The target is 5-formyltetrahydrofolate cyclo-ligase from Oceanospirillaceae.

Target sequence: MNKTELRRHMRRQRRALNHRQRQQAAQQLLHSLRQSTHFQHSRHVAVYLTNDGEIDTSVFIRDLQRRGKTLYLPVLHPLRKGHLSFLPFNRQSRMIKNRFGISEPDFASHRAMPARFINLICMPLVAFDESGNRLGMGGGFYDRTLAFSRQPGNKPRLIGCAYELQKTAALPAEDWDIPLTAIATDAGLHRFQAHAE

Starting minibinder sequence: HLLEADQMIYAAKEMMRAMAHGLDAKGKTKAFRKLYDFARKNGFSKEDARPVANIAFGAGGVSTDEVDQDKIVAEDN

In silico complex, binder last:
């Protein structure tokens, strides 16, 4: 199955879930994320709002808010094509609709947080394998934005969020893909950056 | 020699905040042109200089309704 077919297959599969299944998965995702010390201990956390049948992130976002974490949302960078910018997000934030109809903080009213100073980025994906290789929507926004992390220095830990049903057979490792620390699903936490101690 | 995109946006916002005091329509047009030209001078295209000026106006709490942006862009050679 090629990447285009796999994207179509996985999006179809997750769209088929009913409301009760989605609510249960949202609670289970939070439970899985709590198994990560990065999720528990990060102060600056980038998150995303669920779109297009993605696993519901609202439960873990509310948990992070209750725990006083500083949260950020990705928005399309207005000048750097193909890149994201991370804007602070809280209950008082001015929200607008972007060109996709997705609620996001207003770029004029917020100062972007440089990605290198974010502790943890929770990011969406369409498919993943047992080795932590992943398939996104094909825009490459996270990988381009995080390309700096291939160099030494401050950088975020990365946790992908998905339904367990989005797990697939081996995916090609792409040269531009930034390694994930883990993938959290409604079934558990899959860890990948366990190197020889 | 060129400012990075985030530096440009930050600088443009600060410039607008410094100018955003009692602007009439002529003052708004001058401010917009100054922000647009600043981005152009630093190597940003017409397509990017216009958003820079609009973002800066938003940060300064000043409406662009009275600014003929198309005229400003058209005058840029």
């Amino acid at each position: 199955m090629n990447k285009t077919e796999l994207r179509r297959h996985m999006r179809r599969q997750r769209r088929a879930l009913n409301h009760r299944q989605r609510q249960q998965a949202a609670q289970q995702l939070l439970h899985s994320l709590r198994q990560s010390t990065h999720f528990q201990h990060s102060r600056h956390v980038a998150v995303y709002l669920t779109n297009d049948g993605e696993i519901d992130t609202s439960v873990f976002i509310r948990d992070l808010q209750r725990r006083g974490k500083t949260l950020y949302l990705p928005v399309l960078h207005p000048l750097r094509k193909g890149h994201l910018s991370f804007l602070p997000f809280n209950r008082q934030s001015r929200m607008i609709k972007n060109r996709f109809g997705i609620s996001e903080p207003d770029f004029a009213s917020h100062r972007a947080m440089p990605a290198r100073f974010i502790n943890l980025i929770c990011m969406p994906l369409v498919a993943f394998d047992e080795s932590g290789n992943r398939l996104g929507m094909g825009g490459g926004f996270y990988d381009r934005t995080l390309a700096f992390s291939r160099q030494p220095g401050n950088k975020p830990r990365l946790i992908g969020c998905a339904y367990e049903l989005q797990k697939t057979a081996a995916l090609p490792a792409e040269d531009w893909d930034i390694p994930l620390t883990a993938i959290a699903t409604d079934a558990g936490l899959h860890r990948f950056q366990a190197h020889a101690e | 020699h060129l400012l990075e995109a985030d530096q440009m946006i930050y600088a443009a916002k600060e410039m607008m905040r410094a100018m955003a005091h009692g602007l009439d329509a002529k003052g708004k047009t001058k401010a917009f042109r100054k922000l647009y030209d600043f981005a152009r001078k630093n190597g940003f295209s017409k397509e990017d200089a216009r958003p820079v000026a609009n973002i800066a106006f938003g940060a300064g709490g000043v409406s662009t309704d009275e600014v003929d942006q198309d005229k400003i862009v058209a005058e840029d050679n």

All structures and outcomes described here are computed predictions rather than measurements.

The first candidate carries K13L in the binder's helix 1. What this swap does, in essence, is leave predicted binding about as it was. The starting design has no reliable pose, and the new leucine only grazes target L76. The start remains the current lead.

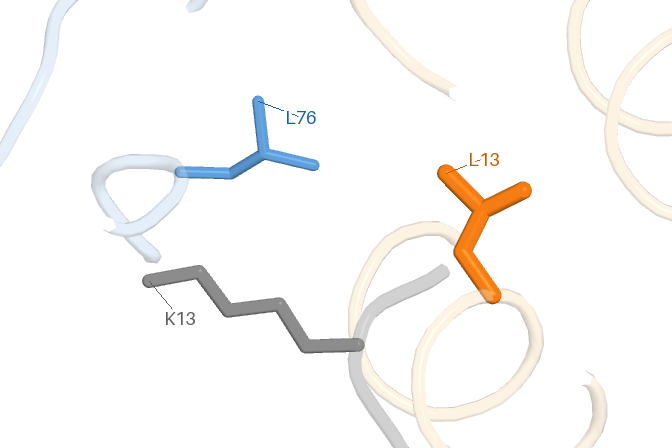
K13L near target L76, with the old binder overlaid on the new pose (old side chain gray, new orange, target blue). Throughout, dashed lines are the polar contacts of just the one model drawn; the text counts only contacts that most of the models share.

Relative to the current lead, the helix 3 pair I55M and A59M is predicted to disfavor complex formation. Neither design can be placed on the target with confidence, so contacts cannot explain the decline. Both swaps are dropped.

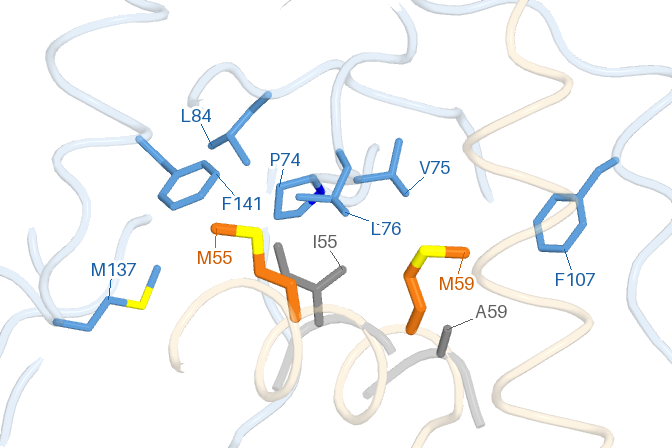
I55M and A59M, overlaid in the new pose near target L76, F107 and M137.

The candidate with A5P and Y10E, both in helix 1, underperforms the current lead in predicted binding. Again there is no dependable pose to interpret, and the start is retained.

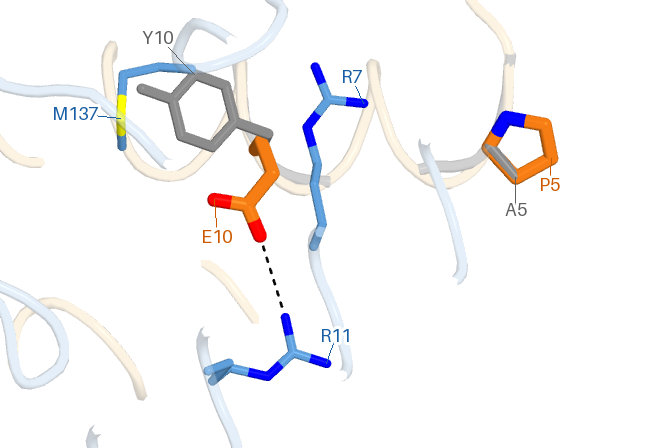
A5P and Y10E, overlaid in the new pose near target R7, R11 and M137.

Here A5P is examined with D48Q and G58R in helix 3. Predicted binding is greatly enhanced, and a defined pose appears. P5 rests against target L79 and R80, while Q48 contacts L79 and hydrogen-bonds to its backbone. R58 forms a salt bridge with target D106 and lies against A108. Glutamine can donate a hydrogen bond where aspartate cannot, and arginine supplies reach and charge that glycine lacks, although no swap can be credited alone. This candidate becomes the current lead.

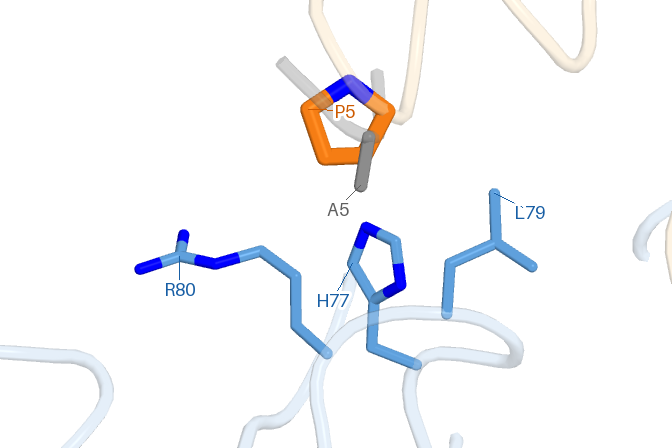
A5P beside target H77, L79 and R80.

Next evaluated are Y10F and R17F in helix 1, with Q48F. This binder is predicted to bind far more weakly than the current lead. Position 10 still meets target R111, and position 17 loses a marginal contact with A108. F48 lies against target P78, L79 and K81 but cannot make the backbone hydrogen bond, which may matter more than the added nonpolar surface. The swaps are discarded.

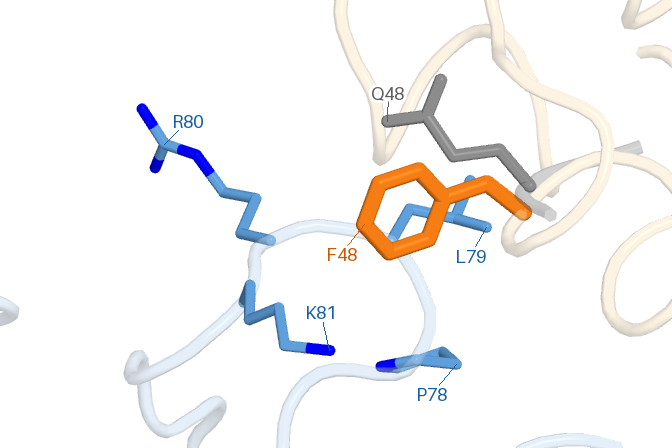
Q48F beside target P78, L79, R80 and K81.

What R58Q does is sharply reduce predicted binding. Glutamine still touches target A108, but the salt bridge to D106 disappears, as does the contact between binder I55 and A108. This single swap suggests that the positive charge anchors helix 3 in a way a neutral amide cannot. R58 stays.

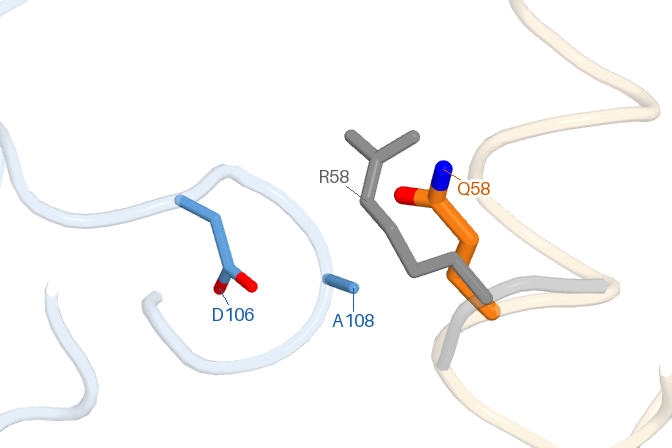
R58Q beside target D106 and A108.

Relative to the current lead, F44I in a binder loop with V52K in helix 3 seems to strongly disfavor the modelled complex. F44 and V52 both contact target L79, whereas the candidate has no reliable pose. A charge beside that leucine is plausibly costly, though losing the aromatic ring may contribute. Neither swap is kept.

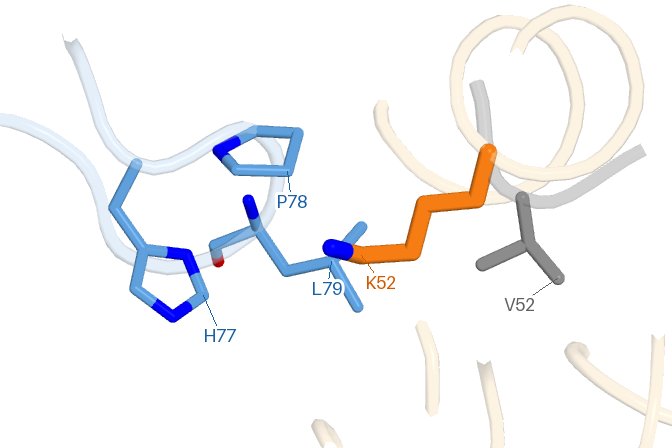
V52K, overlaid on the earlier pose beside target H77, P78 and L79.

With I9L, Y10F and K13R in helix 1, predicted binding roughly parallels the current lead. L9 preserves the contacts with target P78, L79 and F107, and F10 the contact with R111. R13 keeps a hydrogen bond to the target backbone at F107, but loses the one at H110 and the contact with A108. These conservative swaps appear tolerated together, but are not adopted.

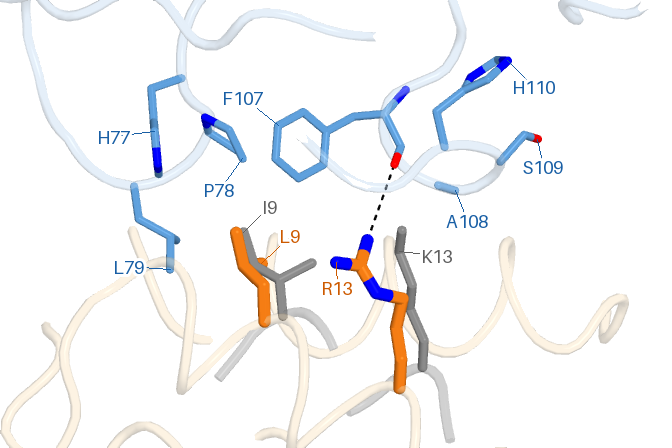
I9L and K13R near target P78, L79, F107, A108 and H110.

Here R58I and A59V are examined. Predicted binding is greatly diminished, and no trustworthy pose remains. In the current lead, both positions touch target A108 and R58 pairs with D106. Isoleucine cannot form that salt bridge, and two β-branched residues may also suit the helix poorly. The current lead stands.

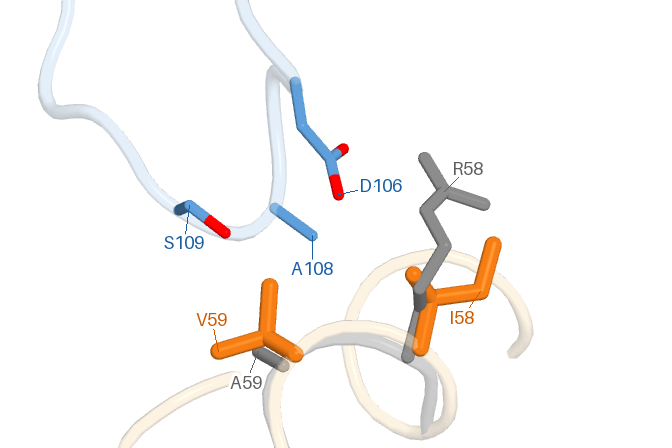
R58I and A59V, overlaid on the earlier pose near target D106, A108 and S109.

V52F is evaluated alone, and this binder is expected to bind far more weakly than the current lead. Valine sits against target L79, whereas phenylalanine leaves the pose uncertain. Since both are hydrophobic, the likely problem is a lack of room for the ring. V52 is retained.

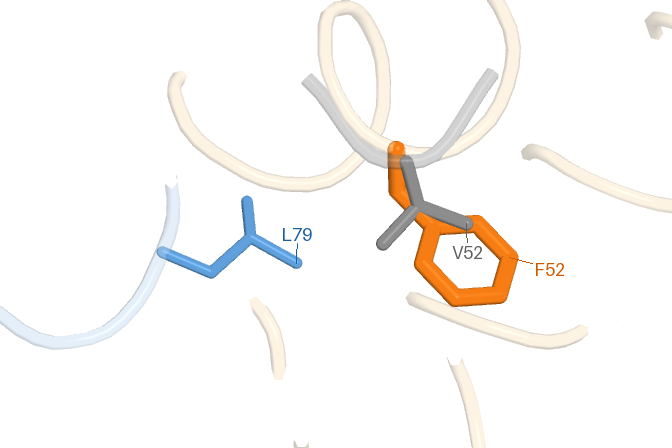
V52F beside target L79.

What P51T does, in helix 3, is boost predicted binding. Proline only brushes target P78, while threonine settles against both P78 and L79. The gain may reflect this fuller contact, and perhaps a more regular helix once the backbone amide can donate a hydrogen bond. This candidate becomes the current lead.

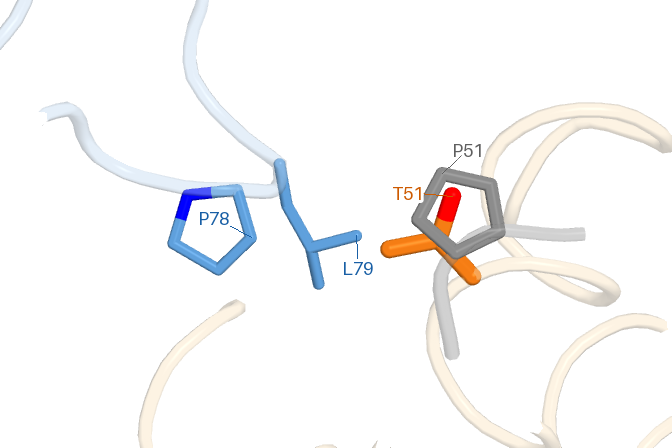
P51T beside target P78 and L79.

Relative to that lead, F44E, I55K and R58P are predicted to disfavor complex formation severely. The original residues meet target L79 (F44), P78 and A108 (I55), and D106 and A108 (R58), but the candidate cannot be confidently placed. Charges at two nonpolar contacts, a missing salt bridge and a proline within a helix could each contribute. All three are dropped.

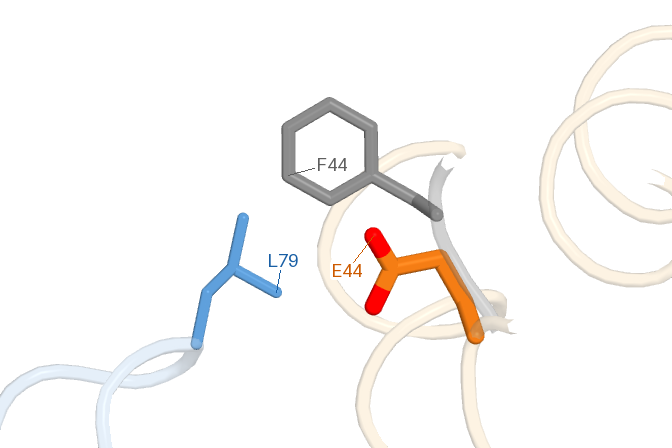
F44E, overlaid on the earlier pose beside target L79.

The candidate with Y10E and Q48N outperforms the current lead in predicted binding. E10 keeps the contact with target R111 and adds a salt bridge to it. The shorter N48 still touches target L79 and hydrogen-bonds to its backbone, while binder K13 loses a hydrogen bond to the backbone of A108. The new charge pair is a plausible explanation, but the swaps are not separated. Both enter the current lead. Y10E earlier appeared in a poorer candidate that had no defined pose, so its value may depend on the rest of the interface.

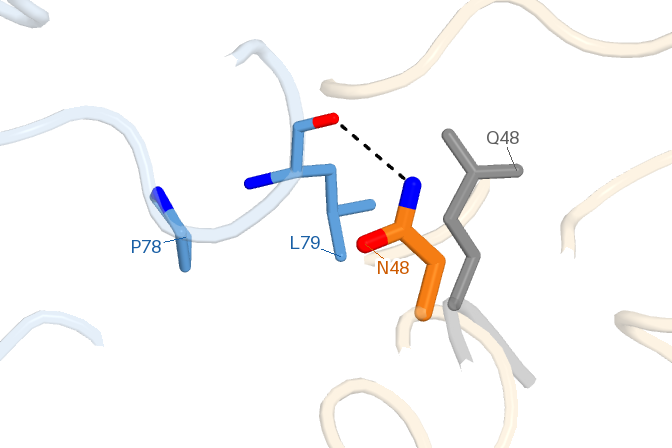
Q48N beside target P78 and L79.

Here E10D is examined with E47V and R58T in helix 3. Predicted binding is much diminished, and the binder adopts a different pose. D10 leaves target R111, pairing instead with R7 and R11 and touching G138. Position 47 loses its faint contact with target K81, and T58 holds neither D106 nor A108. Salt bridges elsewhere apparently fail to make up for the original ones, and the swaps are set aside.

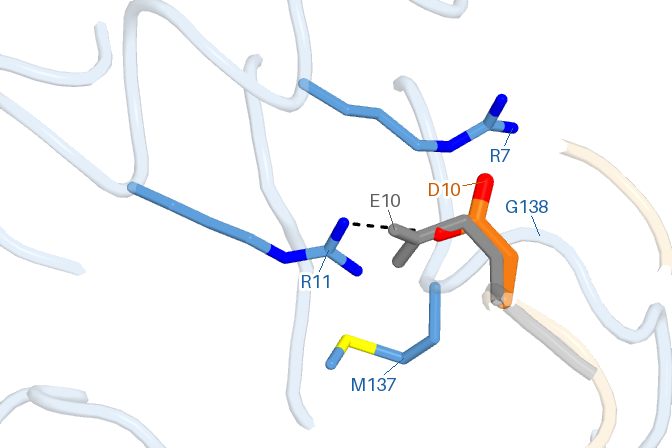
E10D, overlaid in the new pose near target R7, R11, M137 and G138.

T51P and I55Y are evaluated together. This binder is predicted to bind far more weakly than the current lead. Proline trades threonine's packing against target P78 and L79 for a glancing contact with L79. Y55 keeps target P78 and A108 and adds F107, and binder K13 regains its backbone hydrogen bond with A108. The earlier single swap at position 51 suggests that proline explains some of the loss, while the effect of the larger tyrosine is unresolved. Neither is carried forward.

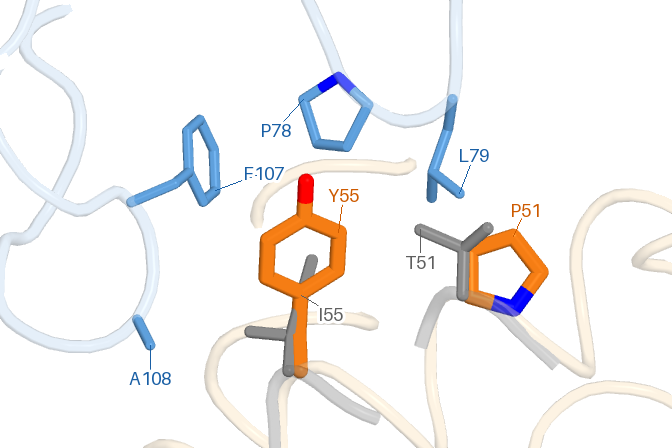
T51P and I55Y beside target P78, L79, F107 and A108.

What E10W, T51V and R58V do together is greatly reduce predicted binding. No reliable pose remains. The nonpolar replacements cannot form the salt bridges with target R111 and D106, a likely cause, and whether valine could replace threonine against P78 and L79 remains unknown. The current lead is unchanged.

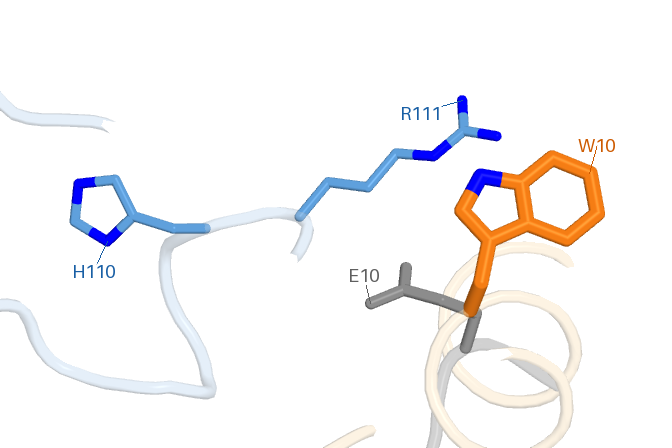
E10W beside target H110 and R111.

The best design overall carries A5P, Y10E, D48N, P51T and G58R. It ranks far above the start in predicted binding, and its interface is modelled with confidence.

Final sequence: HLLEPDQMIEAAKEMMRAMAHGLDAKGKTKAFRKLYDFARKNGFSKENARTVANIAFRAGGVSTDEVDQDKIVAEDN

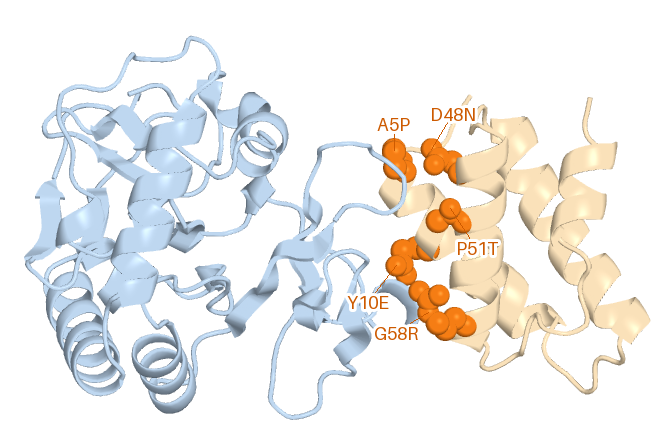
The final complex, with the target pale blue, the binder pale orange and the side chains that differ from the start as orange spheres.

The predictions favor a binder that surrounds target P78 and L79 with closely fitting, largely nonpolar side chains. Binder P5, I9, F44, T51 and V52 gather around L79, while I55 spans P78 and A108, and A59 also meets A108. Position 52 does better with compact valine than with phenylalanine, position 51 prefers threonine to proline, and position 9 appears to accept leucine.

Around this patch, the favored polar groups each have a partner: arginine at 58 for target D106, glutamate at 10 for R111, and an amide at 48 for the L79 backbone. Binder K13 hydrogen-bonds to the backbone of F107 and H110, and D6, which is never varied, to H77. Above all, the predictions argue against replacing R58, since every candidate that loses it fares far worse. They also disfavor a bulky ring at 52 and proline at 51 and, with less certainty because the swaps come in groups, an aromatic residue at 48 or charges at 44, 52 and 55.